# Editing a minibinder against a Lactobacillus glycosyltransferase

The target is a glycosyltransferase family 2 protein from Lactobacillus.

Target sequence: MLNKVSIIVPVYKAENSIRKCIDSILTQTYREIELILVDDGSPDRSGQICDKYQSDTRVKVIHTLNKGVSHARNIGLDHATGDYITFCDSDDFYEPFFIENMVQTALRYNSDITICGYYLEEKHHFES

Starting binder: MEKKLFFLLRLTPENRALKYTYEDLEEIVEEGDRLMDEEGIEPDEQIIVRFDGDGEITFSRVN

Predicted complex (target, then binder):
Amino acid sequence: MLNKVSIIVPVYKAENSIRKCIDSILTQTYREIELILVDDGSPDRSGQICDKYQSDTRVKVIHTLNKGVSHARNIGLDHATGDYITFCDSDDFYEPFFIENMVQTALRYNSDITICGYYLEEKHHFES
Amino acid sequence: MEKKLFFLLRLTPENRALKYTYEDLEEIVEEGDRLMDEEGIEPDEQIIVRFDGDGEITFSRVN
Repeated sequence: MLNKVSIIVPVYKAENSIRKCIDSILTQTYREIELILVDDGSPDRSGQICDKYQSDTRVKVIHTLNKGVSHARNIGLDHATGDYITFCDSDDFYEPFFIENMVQTALRYNSDITICGYYLEEKHHFES
Repeated sequence: MEKKLFFLLRLTPENRALKYTYEDLEEIVEEGDRLMDEEGIEPDEQIIVRFDGDGEITFSRVN
């Protein structure tokens, strides 16, 4: 049986970034994904955009009153059914092999938590 | 330069019963980040965390 990864995305006022975020997750090389989008009472189109992605059966959308990002993350964590859990911010996105690589590391080293870091500069930084 | 941390938590029957909050996990990840900086571990390297079942937590790097 393949290991399912739950990815929790807290969503608030993210109408300009959320599509790229979701697309990067749904196109991961690792296919066994549960995507939990927690709309924290967004006043913009974020919630409507999230709803449209439910045509992919891996996507679950939860709408709550605005109580803050910490609350939204913990709601997603409470609803997660995967064998692994991770979080993604709604203004971020994953490289294509990100989940596959993290799962491979977790399996190879029998880890309970696998941690890695990236510098955001590599994304859009052009200052000198 | 701003660093972004990512983590993947494995759920086992044992740690499902502990019902971690995001804040609990963030605390562990931040400690891992501090160790990464202290040891001079490159940003693209990974740290693994093991729970020993008695409440002890160990950190090691991936070679």

All structures and binding changes described here are computational predictions, not experimental observations.

## P43F

The first design puts phenylalanine in place of binder loop residue P43, which rests against target Y119 and shares a backbone hydrogen bond with G117. The modelled interaction is essentially unchanged, and the starting binder remains the current lead. F43 keeps the Y119 contact but loses the bond, a loss that new contacts elsewhere may offset.

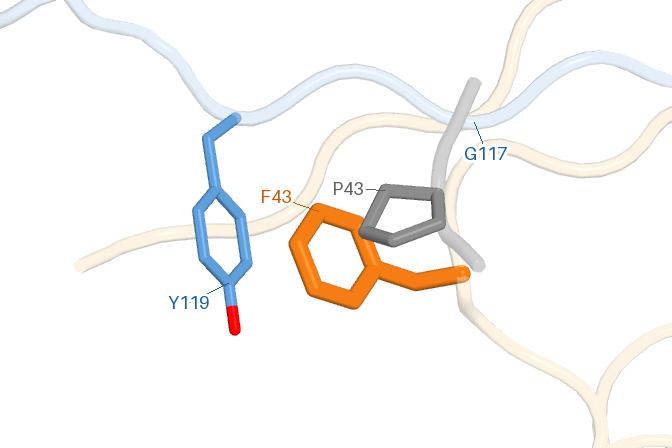
P43F, with the old side chain in gray, the new one in orange, and target G117 and Y119 in blue. Throughout, dashed lines are the polar contacts of just the one model drawn; the discussion ignores those that don't recur across predictions.

## K19H

Binder loop residue K19, which only grazes target D78, becomes histidine. Predicted binding holds level, and the edit is dropped. H19 finds no steady partner, suggesting that this position contributes little.

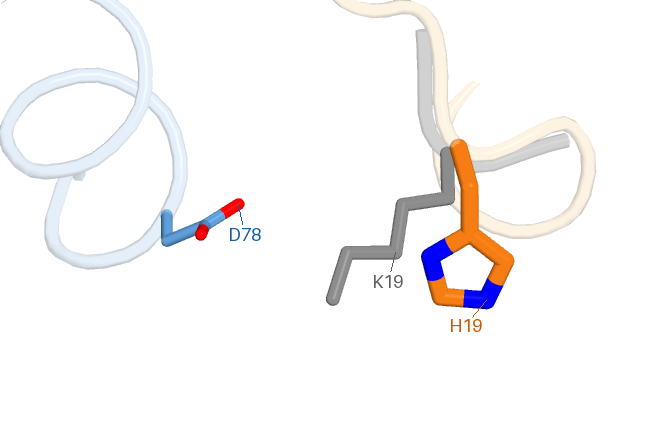
K19H beside target D78.

## I48K

In the binder's second strand, lysine replaces I48, which lies against target Y109 and S111. The modelled interaction gets weaker, so I48 stays. Lysine reaches the same residues, but its flexible, charged side chain probably suits the Y109 ring less well than a compact hydrophobic one.

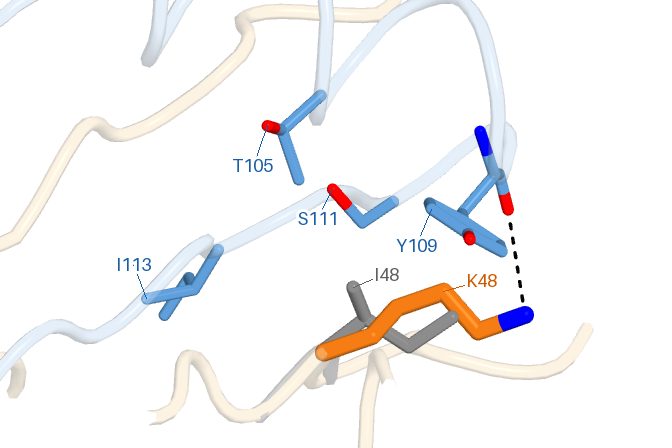
I48K with target T105, Y109, S111 and I113.

## R10L

R10, in the binder's first strand, forms a salt bridge with target D112, hydrogen-bonds to N110 and S111, and touches Y84. Changing it to leucine weakens the modelled interaction, and arginine is retained. L10 keeps contact with Y84 and a backbone bond to D112, so the missing polar side-chain interactions are the likely cost.

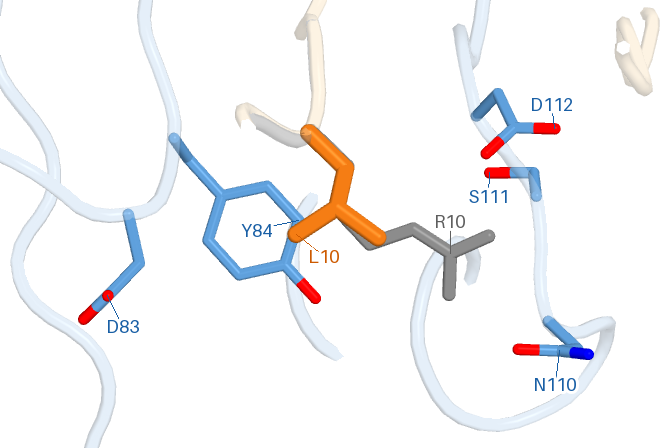
R10L with target Y84, N110, S111 and D112.

## Y22L

Leucine replaces Y22 in the binder's second helix, where tyrosine meets target R73 and F87 and bonds through its backbone to N74. The design is set aside because the modelled interaction gets weaker. L22 still touches R73 and F87, but the N74 bond disappears, as do binder E23's hydrogen bonds to target S70 and N74. The ring may help position this helix.

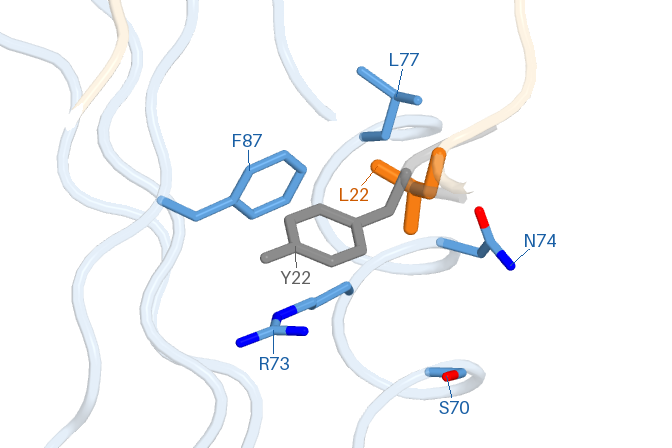
Y22L with target S70, R73, N74 and F87.

## L25F

Binder L25, on the same helix, lightly brushes target L77, F87 and I113. Phenylalanine here makes no appreciable difference to predicted binding and is not adopted. It only skims L77 and I113, so the extra bulk apparently adds no useful packing.

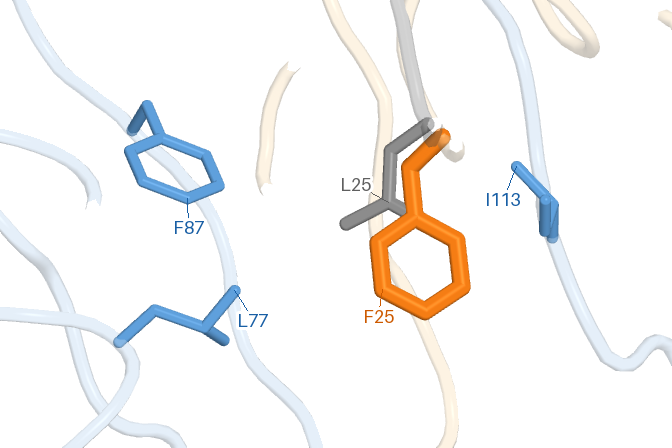
L25F near target L77, F87 and I113.

## F6Y

This edit adds a hydroxyl to binder F6, a first-strand residue that sits among target Y94, F98 and Y118 and pairs with the C116 backbone. The modelled interaction gets much stronger, and this design becomes the current lead. Y6 preserves those contacts while also touching and hydrogen-bonding to target D92, and binder D44 gains a backbone bond to target G117. The hydroxyl probably supplies a partner for the carboxylate at the edge of an aromatic pocket without sacrificing ring packing.

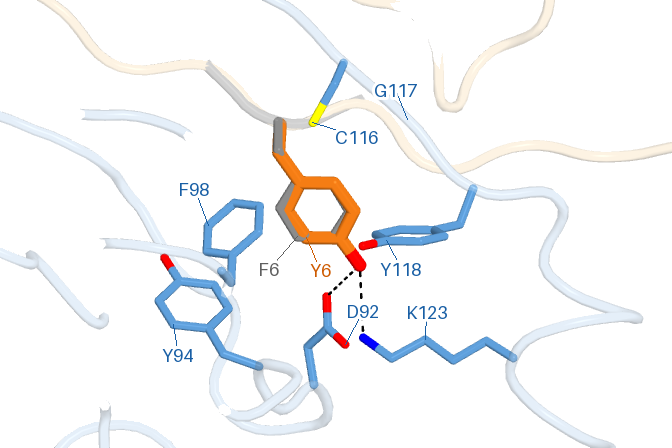
F6Y with target D92, Y94, F98, C116 and Y118.

## V62I

Near the binder's C-terminus, V62 leans on target Y109 and is enlarged to isoleucine. The modelled interaction probably gets weaker, so valine stays. I62 touches the same residue, and the contacts offer no explanation.

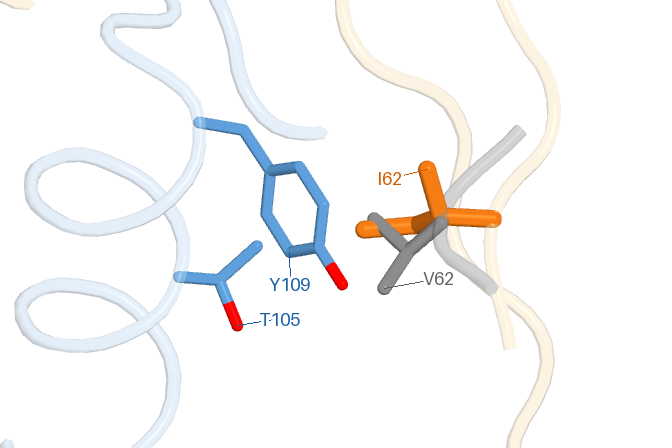
V62I near target T105 and Y109.

## I28T

Threonine replaces I28, which contacts target I113 from the binder's second helix. The result is a much weaker modelled interaction, and the current lead stands. T28 still reaches I113, while binder D44 loses its bond to target G117. A smaller, polar side chain may undermine hydrophobic packing, possibly within the binder as well.

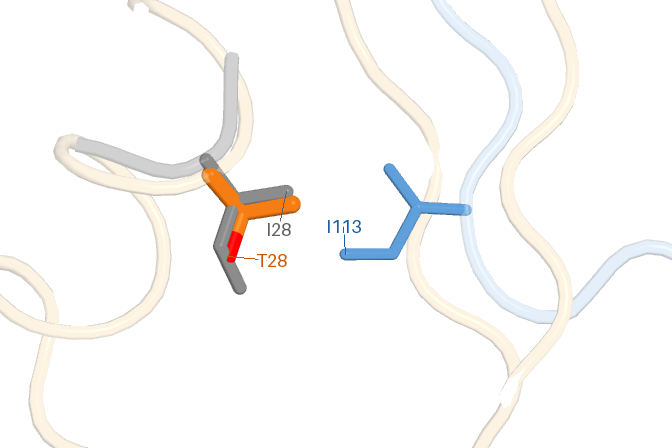
I28T beside target I113.

## L8Y

Binder L8, a first-strand residue nestled among target Y84, T86, M102 and V103, becomes tyrosine. The modelled interaction weakens, and the edit is discarded. Y8 keeps its backbone bond to target T114 but trades Y84 and V103 for V5, F98 and I99, suggesting that the larger, more polar side chain cannot sit as leucine does.

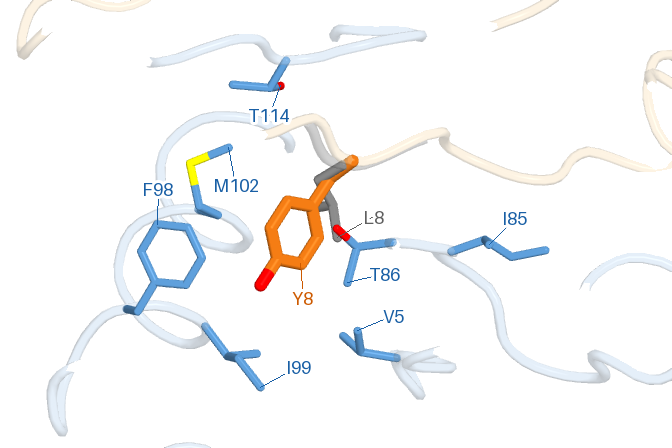
L8Y with target V5, T86, F98, I99 and M102.

## K4L

Early in the binder's first strand, K4 forms salt bridges with target D89 and D92. With leucine there, the modelled interaction is weaker, so lysine remains. L4 holds the backbone bond to target Y118 and touches L120 and K123, but cannot pair with the acids, which likely explains the decline. Binder P43 also loses its hold on target G117.

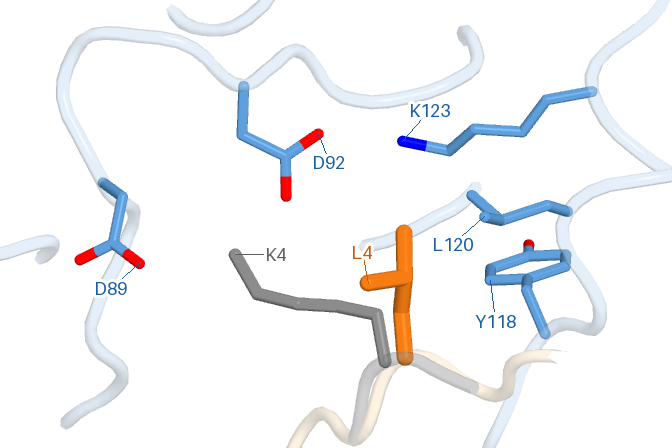
K4L with target D89, D92, Y118, L120 and K123.

## L9Y

Tyrosine replaces binder L9, a first-strand residue that touches target I113 and pairs with the I85 backbone. The modelled interaction gets stronger, and L9Y joins F6Y in the current lead. Y9 keeps both contacts and now also lies against I85. Broader coverage of this hydrophobic surface may outweigh the contacts that binder K4 and R10 give up, perhaps helped by a new bond from binder R16 to the target A80 backbone.

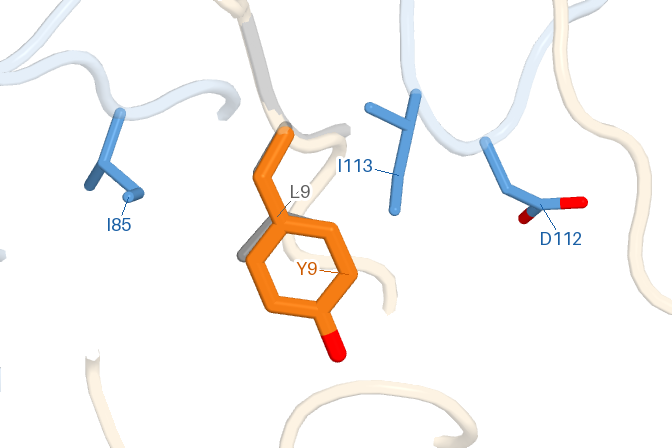
L9Y with target I85, D112 and I113.

## D44S

Binder loop residue D44, which has no persistent target contact in the current lead, becomes serine. This strengthens the modelled interaction, and the edit is carried forward. S44 and its neighbour P43 both gain backbone bonds to target G117, while binder Y6 exchanges a hydrogen bond to target K123 for one to Y118. Because the loop's new bonds use the backbone, the small, neutral side chain probably acts indirectly, letting the loop settle against the target.

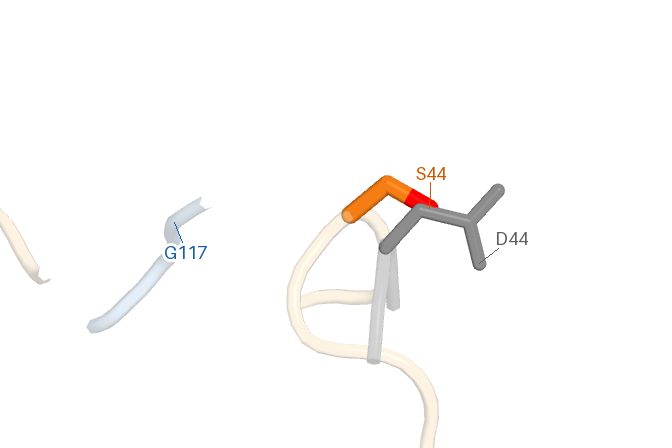
D44S beside target G117.

## R50E

This edit reverses the charge of binder R50, a second-strand residue hydrogen-bonded to the target Y109 backbone. The modelled interaction stays about the same, and R50 is kept. E50 makes only glancing contact with target Y109, N110 and D112, so the arginine's bond appears dispensable.

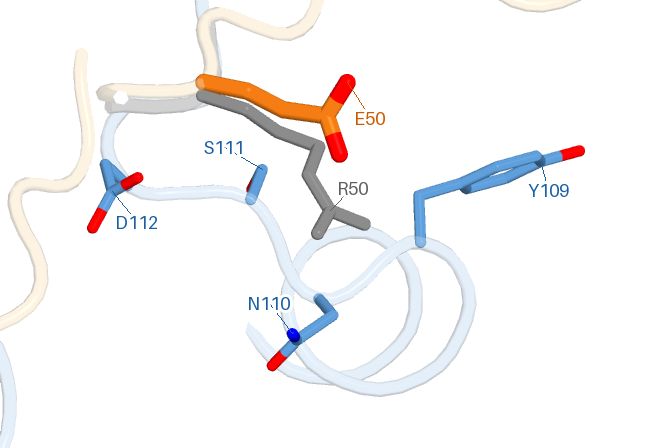
R50E with target Y109, N110, S111 and D112.

## Y22V

Binder Y22, still against target R73 and F87 and bonded to N74, now becomes valine. A weaker modelled interaction leaves the current lead in place. V22 retains these contacts and adds target L77, but binder E23 loses its bond to target S70, and contacts with Y118 diminish. Leucine also costs the S70 bond, consistent with the ring seating the helix better than either aliphatic residue.

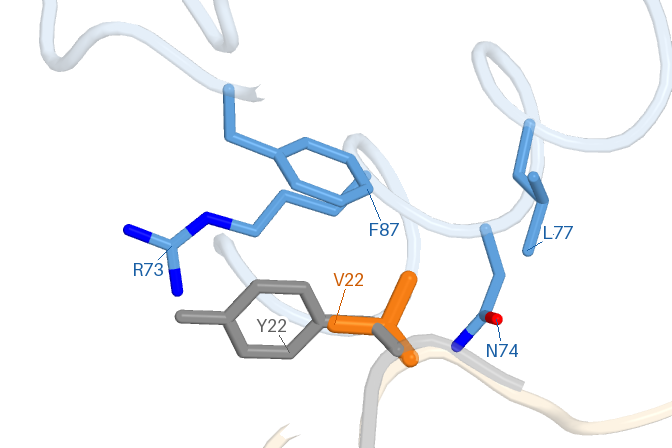
Y22V with target R73, N74, L77 and F87.

## F7L

In the binder's first strand, F7 contacts target F87 and I113 and bonds through its backbone to T86. Substituting leucine leaves the modelled interaction about level, and the edit is not kept. L7 loses I113, but binder L25 now meets target F87, perhaps compensating for the smaller side chain.

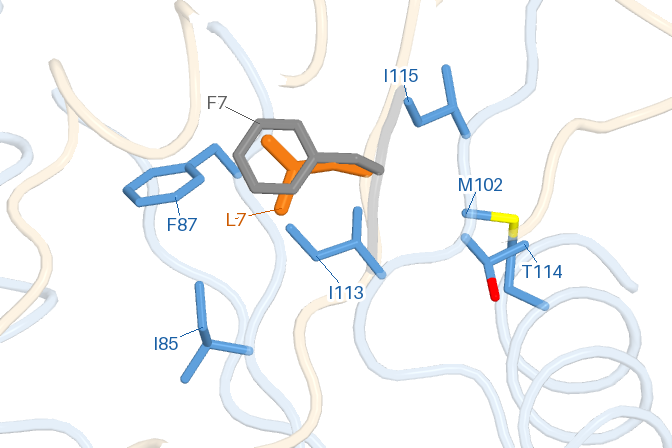
F7L with target I85, F87, I113 and I115.

## F7Y

The same binder residue, lying against target F87 and I113, next becomes tyrosine. The modelled interaction gets weaker, so F7 stays. Y7 adds contact with target I115, while binder K4 and Y6 lose interactions with target Y118. Since leucine is tolerated, the likely problem is a hydroxyl in hydrophobic surroundings.

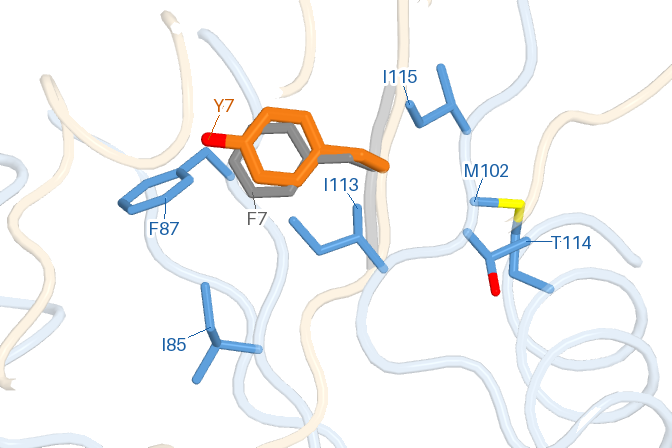
F7Y with target I85, F87, I113 and I115.

## L5G

Glycine replaces binder L5, a first-strand residue in only faint contact with target C116 and G117. The modelled interaction becomes much weaker, and the edit is rejected. G5 also has little direct contact, but its neighbours K4 and Y6 lose interactions with target Y118. Glycine probably loosens the strand or removes support within the binder.

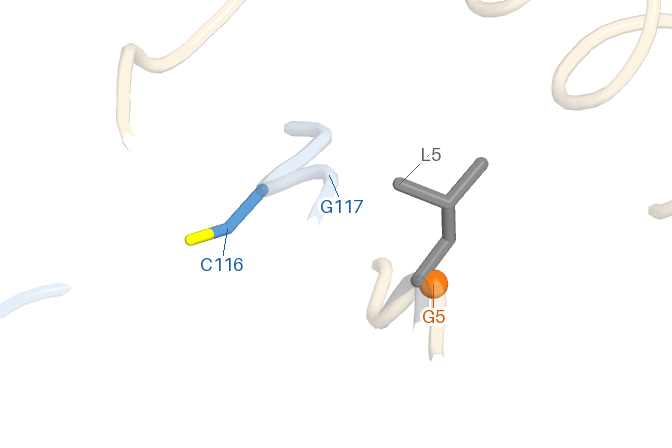
L5G near target C116 and G117.

## F6Y, L9Y and D44S together

The best design overall carries F6Y, L9Y and D44S. Its interface is confidently predicted, and its modelled interaction is much stronger than that of the starting binder.

Final binder: MEKKLYFLYRLTPENRALKYTYEDLEEIVEEGDRLMDEEGIEPSEQIIVRFDGDGEITFSRVN

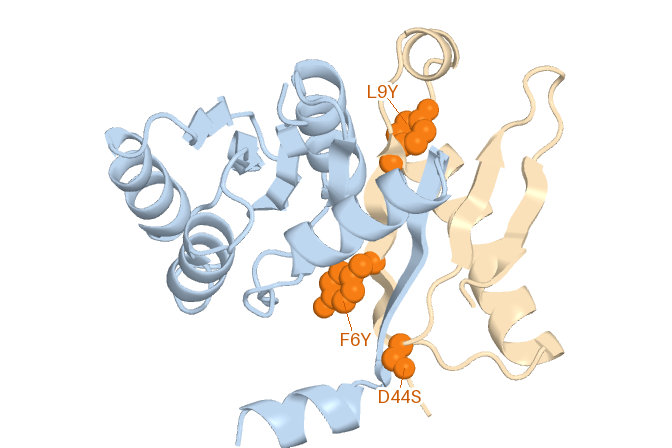
The final complex, with the target in pale blue, the binder in pale orange, and the F6Y, L9Y and D44S side chains as orange spheres.

The predictions favor a binder whose strands pair with the target backbone and whose side chains match the local chemistry. Along the binder's first strand, that means positive charges at 4 and 10 facing target aspartates, tyrosine at 6 to reach target D92 from an aromatic pocket, a nonpolar residue at 7, leucine at 8 and tyrosine at 9. Elsewhere in the binder, they favor tyrosine at 22, hydrophobic isoleucines at 28 and 48, and serine over aspartate at 44.

Binder positions 19, 25, 43 and 50 tolerate the edits tried, without predicted gain. The models argue against removing the salt bridges, placing polar groups at hydrophobic sites without a partner, and putting glycine at 5, where leucine matters despite scant contact with the target.